Q: The target is bacterial Nod factor export ATP-binding protein I: MDVVVGKNLTKYYKKFKALDSANFEIKEGECFGFLGPNGAGKTTIMGMIYGFITLSEGEIKIFGIKIDEKTLPKLKRRIGVIPQDNNLDPDLNVLENLIVYARYFDISKNEAIRRAKELLKFVKLEEWSKINVRKLSGGMQRKLIFARGLINDPDIIILDEPTTGLDPRSRRQIWDKIEVLKHSGKTLILTTHYMEEAEKLCDRLAIMDKGKILIIDTPQNLSIKFGGNLEHVYLNMTEG
The starting binder is a nanobody, numbered sequentially along its chain: EVQLVESGGGLVQAGGSLRLSCVASGIDLIQSLLAWYRQPPGNERDWVATIVIVLRVYADSVKGRFTVSRDNAKNTLYLQMNSLEPEDTATYYCWDSNNRIWGQGTLVTVSS

Co-folded model of the target and the binder:
Amino acid sequence: MDVVVGKNLTKYYKKFKALDSANFEIKEGECFGFLGPNGAGKTTIMGMIYGFITLSEGEIKIFGIKIDEKTLPKLKRRIGVIPQDNNLDPDLNVLENLIVYARYFDISKNEAIRRAKELLKFVKLEEWSKINVRKLSGGMQRKLIFARGLINDPDIIILDEPTTGLDPRSRRQIWDKIEVLKHSGKTLILTTHYMEEAEKLCDRLAIMDKGKILIIDTPQNLSIKFGGNLEHVYLNMTEG
Amino acid sequence: EVQLVESGGGLVQAGGSLRLSCVASGIDLIQSLLAWYRQPPGNERDWVATIVIVLRVYADSVKGRFTVSRDNAKNTLYLQMNSLEPEDTATYYCWDSNNRIWGQGTLVTVSS
Repeated sequence: MDVVVGKNLTKYYKKFKALDSANFEIKEGECFGFLGPNGAGKTTIMGMIYGFITLSEGEIKIFGIKIDEKTLPKLKRRIGVIPQDNNLDPDLNVLENLIVYARYFDISKNEAIRRAKELLKFVKLEEWSKINVRKLSGGMQRKLIFARGLINDPDIIILDEPTTGLDPRSRRQIWDKIEVLKHSGKTLILTTHYMEEAEKLCDRLAIMDKGKILIIDTPQNLSIKFGGNLEHVYLNMTEG
Repeated sequence: EVQLVESGGGLVQAGGSLRLSCVASGIDLIQSLLAWYRQPPGNERDWVATIVIVLRVYADSVKGRFTVSRDNAKNTLYLQMNSLEPEDTATYYCWDSNNRIWGQGTLVTVSS
């Protein structure tokens, strides 16, 4: 069953065409990746999916429901977002960042505390609960953002360049947690410009360049079709 | 020693409720993907529900009737089964993905 469907998605910023007639479908329970260089349109598509960016043309359906200003609030309650940017509240401690965020999902205070404590244990930040987030390393902040994206028990988990800028140890730790989520039966939508990340984590990939989706297939089929590994496919498909 | 032990099965009338328990030994429940499966008589083992931290996923056949939960202090996984139907009759197993182990199972029989 398709849980996200984009048809003829187009976005202009003045004369710049950030997204050019993109078409895709994302199946329930899969990890679907958008792979491409920076500027390829990945952030634009992700912004359209969680309603941050408006379409110029086309439509998006989530759970068979067209996204518009009336449907979006209910759809957002079923979506978890792990953004690329650090948007933690710097005035709150580790635990407070999770609990305050949970309020947007009609989660009771007691349930929010319970979930937050479990999530902090999962990402190994429980001993840091009362520490202000400004004192966390970049890798620790990434783990906190990861945990926060799960607090509403979403049906779709969006991971926007989840390991960009991390050292190798921190990146591996995040990949290990994504692998756990991948096997949960939730639907994951991942953006990346790292071929290794896409190949390791994604069930299917859309290769993007210059606002266009060039091809959608499994990493294995892409390798077979082009007689190489995913890096070879990517370099042959993109202008570079 | 890693072990899963199910309990709480029994005979129940259609429309009734039953709560299954799965006590885990040597398993970090927070770090694990845990699941309930069931095997109806003479049939293959079917997935029922999965729990990973705060995340819960259910098979379509049990959505709205079954609830999976976890008590970390007791190192125990639960399956609350409500509005039971004769088709829910099966041996129920818990499963841990990290160690790839099953419990011994607990039989649930739903009479009409």

A: Every structure and every gain, loss or tie described here is computed rather than measured.

Q: Would a mutant with Ile53 to Leu and Arg56 to Leu be predicted to bind more weakly than the starting nanobody, or more strongly?

A: Far more weakly, by prediction. In the binder's CDR2 loop, Ile53 rests against target Phe122, while Arg56 makes backbone hydrogen bonds to target Asp153 and Lys186 and lies near the like-charged target Arg114. Removing that repulsion might seem useful, but the mutant has no reliable binding position, and neither replacement can be blamed alone. The starting design remains the current lead.

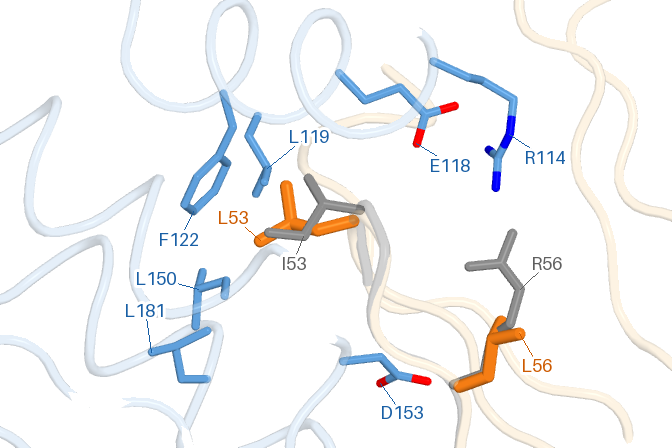
Ile53 to Leu and Arg56 to Leu, with old side chains gray, new ones orange and target residues, including Arg114, Phe122 and Asp153, blue. The close-ups each come from a single predicted structure, whose polar contacts are dashed; the text follows the consensus of the predictions, so the two can differ.

Q: True or false: the Gln31 to Leu mutant is predicted to bind less tightly than the current lead.

A: True, predicted binding drops sharply. Gln31, in CDR1, touches target Phe122 and hydrogen-bonds to target Lys177 and the backbone of Lys121 and Phe122. A leucine side chain cannot make those bonds, which may be why no dependable complex emerges in this sequence context. The lead is unchanged.

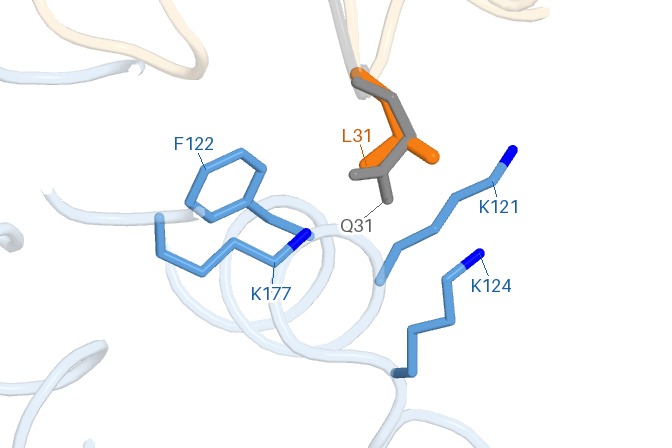
Gln31 to Leu, laid onto the earlier design's pose beside target Lys121, Phe122 and Lys177.

Q: Does Val57 to Ser weaken or strengthen predicted binding?

A: It strengthens it in the model. Val57, in CDR2, lies against target Gly185 and Lys186. Serine keeps the Gly185 contact and adds a hydrogen bond to the backbone of target Ser184. A small polar side chain probably suits this loop's available backbone groups. This mutant becomes the current lead.

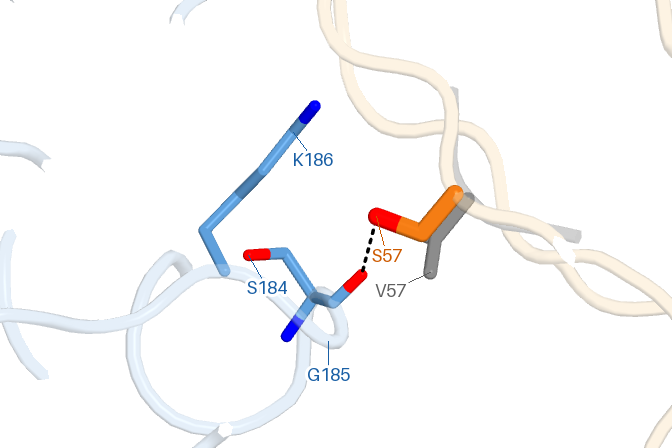
Val57 to Ser beside target Ser184, Gly185 and Lys186.

Q: Could Val54 to Tyr with Leu55 to Tyr boost predicted affinity?

A: No, it is expected to fall steeply. In CDR2, Val54 meets target Arg115 and Leu119, and Leu55 meets target Asp153 and Lys186. Two aromatic rings may be too bulky here, though the mutant yields no trustworthy arrangement to confirm that. Neither is kept.

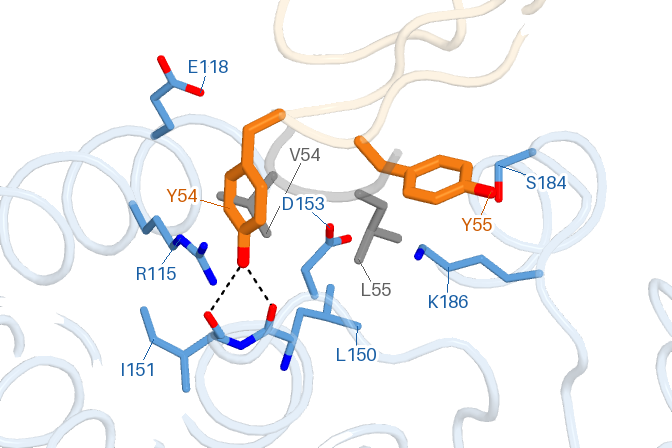
Val54 to Tyr and Leu55 to Tyr near target Arg115, Asp153 and Lys186.

Q: Does combining Leu33 to Lys, Val54 to Leu and Arg56 to Phe help or hurt?

A: It hurts predicted binding. In CDR1, Leu33 touches target His183 and Ser184; lysine keeps Ser184, leaves His183, touches Val180 and hydrogen-bonds to the target backbone at Val180 and Lys182. Leu54 adds target Ile151 and Asp153 to valine's contacts, and Phe56 preserves the backbone bonds without the charge repulsion. Binder Leu55, however, loses target Lys186. With so many apparent gains, the contacts do not explain the decline. The lead stands.

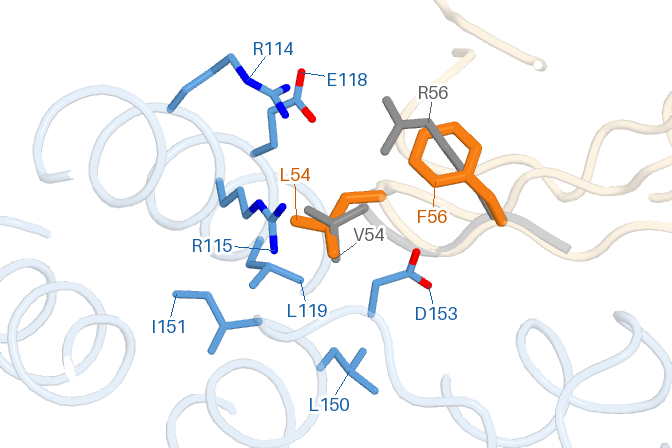
Val54 to Leu and Arg56 to Phe near target Arg114, Arg115, Ile151 and Asp153.

Q: Would Ile30 to Val with Ile53 to Phe make modelled binding weaker or stronger?

A: Weaker, the prediction says. Ile30, in CDR1, contacts target Glu118, Lys121 and Phe122, and the shorter valine loses Phe122. Phe53 retains target Leu119 and Phe122 and also reaches Leu150. Meanwhile, binder Gln31 loses its hold on target Phe122 and Lys177, so disruption around Phe122 may outweigh the added contact. Both replacements are dropped.

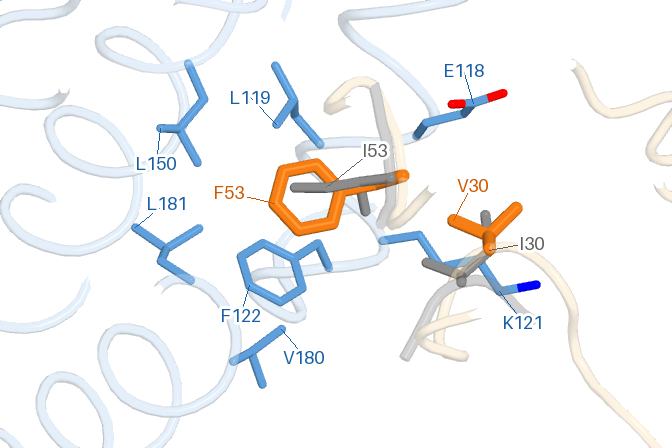
Ile30 to Val and Ile53 to Phe around target Glu118, Phe122 and Leu150.

Q: True or false: Ile30 to Leu, Leu33 to Glu and Leu55 to Val together loosen predicted binding.

A: True, and the computed loss is large. In the current lead, Ile30 sits on the target helix around Lys121, Leu33 on target His183 and Ser184, and Leu55 on target Asp153 and Lys186. The replacements reshape two hydrophobic side chains and add a charge, but the mutant cannot be placed with confidence, leaving the cause unclear. The lead stays.

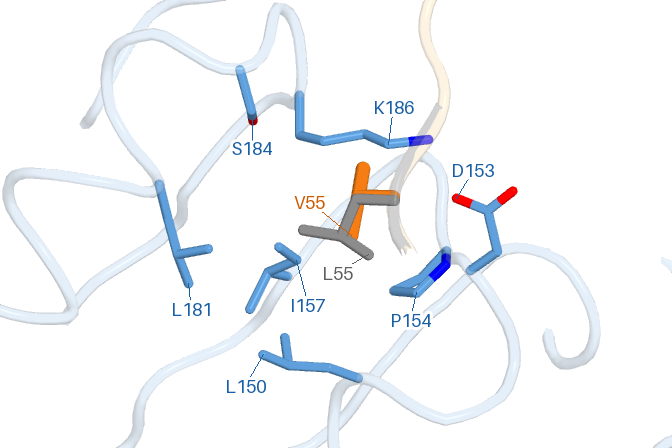
Leu55 to Val, laid onto the earlier design's pose near target Asp153 and Lys186.

Q: Does Gln31 to Leu with Leu33 to Val weaken or strengthen predicted binding?

A: It strengthens it, as computed. Leu31 gives up glutamine's hydrogen bonds and lies against target Lys121 and Phe122, while Val33 keeps target His183 and releases Ser184. Binder Asp28 gains a salt bridge to target Lys121, and binder Ile30 loses target Phe122.

Leu31 alone fares badly in the starting design, so its effect seems to depend on Val33, Ser57 or both. Perhaps they let CDR1 settle where hydrophobic packing and the salt bridge compensate for the lost bonds. This mutant is now the current lead.

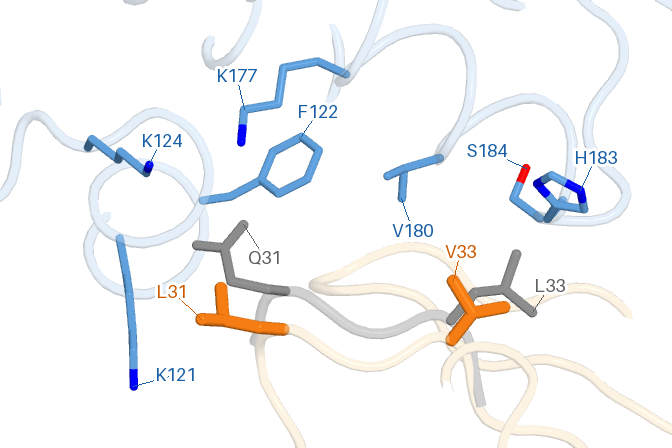
Gln31 to Leu and Leu33 to Val near target Lys121, Phe122 and His183.

Q: Could Asp28 to Met, Ile53 to Val and Leu55 to Arg raise predicted affinity?

A: No, the model points to a large reduction. Methionine cannot form Asp28's salt bridge from CDR1 to target Lys121. Valine shortens a side chain touching target Glu118, Leu119 and Phe122, and arginine puts a charge where leucine meets target Asp153 and Lys186. Any of these could matter, but there is no credible bound structure to inspect. None is carried forward.

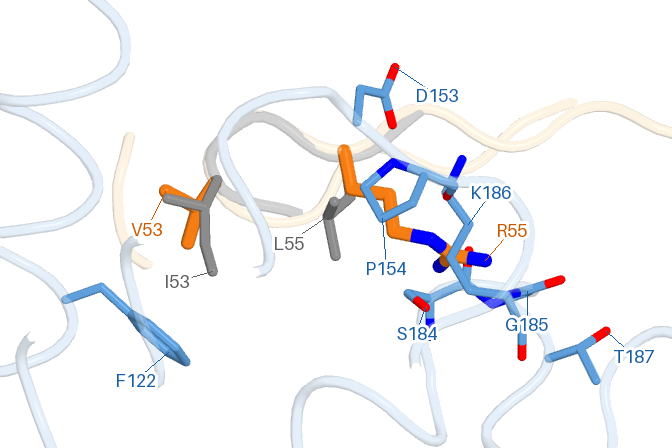
Leu55 to Arg and Ile53 to Val, laid onto the earlier design's pose near target Phe122, Asp153 and Lys186.

Q: Do Ser97 to His, Asn98 to Gln and Asn99 to Ser help or hurt?

A: They help predicted binding. None of the original CDR3 residues touches the target consistently. His97 now rests against target His183, while Gln98 and Ser99 still make no lasting contact. Packing between the histidines is a plausible reason, although this mutant does not isolate it. All three join the current lead.

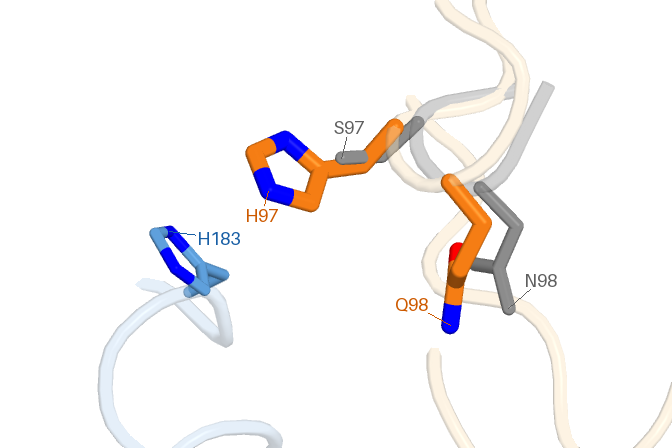
Ser97 to His and Asn98 to Gln with target His183.

Q: Would the Val52 to Leu mutant be expected to bind more weakly or more strongly?

A: Probably neither; the predictions are roughly equal. Val52, in CDR2, touches target Ser184, whereas the longer leucine reaches target Val180 and Leu181 instead. It looks like an even trade, and the lead keeps valine.

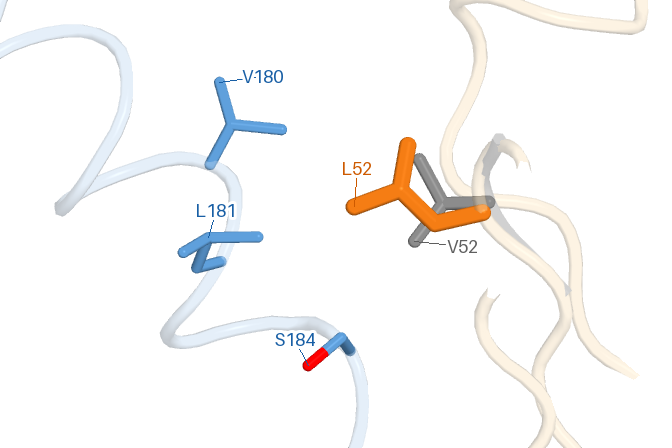
Val52 to Leu beside target Val180, Leu181 and Ser184.

Q: True or false: a mutant with Ile30 to Val, Thr50 to Ile and Ser57 to Gly is predicted to bind less tightly.

A: True, far less tightly in the model. Val30 keeps target Glu118 and adds Lys121, and Ile50, in CDR2, touches target Ser184 as threonine does. Gly57 only grazes that residue, losing serine's hydrogen bond and its contact with target Gly185. Binder Val33 also loses target His183, though binder residues 52 to 54 gain packing. The missing hydrogen bond is a reasonable suspect, but the other replacements may contribute. The lead is retained.

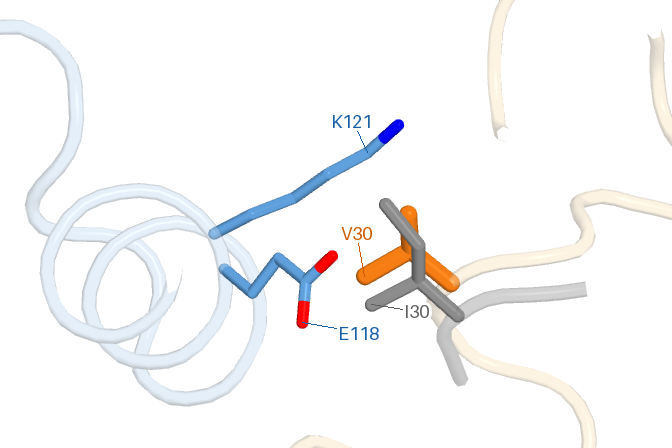
Ile30 to Val beside target Glu118 and Lys121.

Q: Does His97 to Gly weaken or strengthen modelled binding?

A: It weakens it, by prediction. Glycine removes the ring that meets target His183, and binder Leu31 loses target Phe122. New contacts from binder Ile53 and Asn72 to target Glu118, and from binder Leu55 to target Asp153, apparently do not compensate. This single replacement supports a role for His97, which stays.

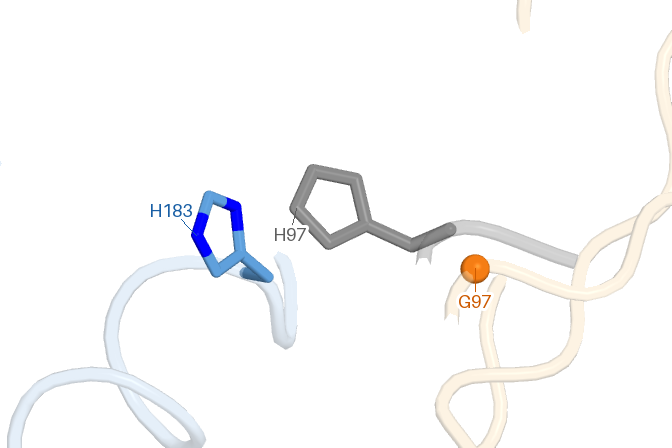
His97 to Gly beside target His183.

Q: Could Asp28 to Glu boost predicted affinity?

A: No, it is expected to reduce it. Both acids form the salt bridge to target Lys121, and binder Leu55 even gains contact with target Asp153, so the contacts do not account for the loss. The longer, more flexible glutamate may be costlier to hold in place. Asp28 stays.

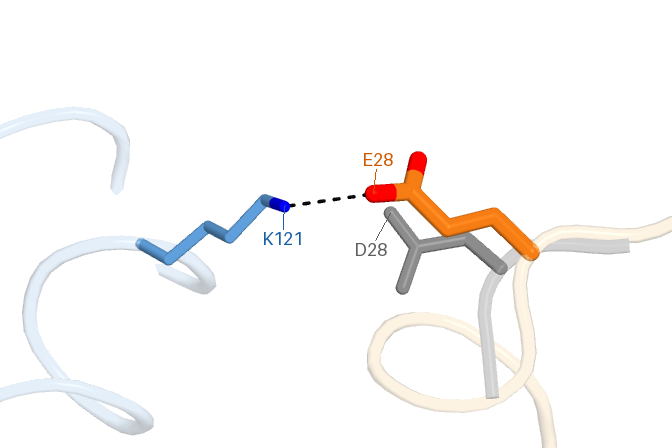
Asp28 to Glu beside target Lys121.

Q: Which design comes out best overall?

A: The one carrying Gln31 to Leu, Leu33 to Val, Val57 to Ser, Ser97 to His, Asn98 to Gln and Asn99 to Ser. Its interface is confidently modelled, and it is predicted to bind far better than the start.
Its sequence is: EVQLVESGGGLVQAGGSLRLSCVASGIDLILSVLAWYRQPPGNERDWVATIVIVLRSYADSVKGRFTVSRDNAKNTLYLQMNSLEPEDTATYYCWDHQSRIWGQGTLVTVSS

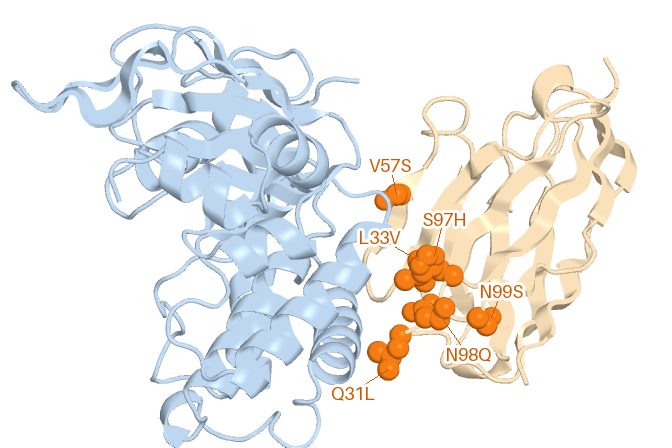
The whole final complex, with the target pale blue, the binder pale orange and side chains that differ from the start as orange spheres.

Q: What does this target want from a binder?

A: Along the target helix from Arg115 to Phe122, the predictions favor aliphatic binder side chains: Ile30, Leu31, Ile53 and Val54, with Leu31 succeeding only alongside Val33 and Ser57. Salt bridges link binder Asp28 to target Lys121, framework Arg70 to target Glu118 and, elsewhere, framework Lys63 to target Glu28.

Around target His183 to Lys186, they favor a small hydrogen-bonding serine at binder position 57 and a histidine ring at 97, with packing from Val33, Thr50, Leu55 and either valine or leucine at 52. Binder Arg56 contributes backbone hydrogen bonds.

They discourage lengthening Asp28 or stripping His97 to glycine. Paired tyrosines at 54 and 55, charges at 33, glycine at 57 and the replacements tried at 30, 53, 55 and 56 also look risky, though that evidence comes only from combinations. Extra contacts alone do not ensure better predicted binding.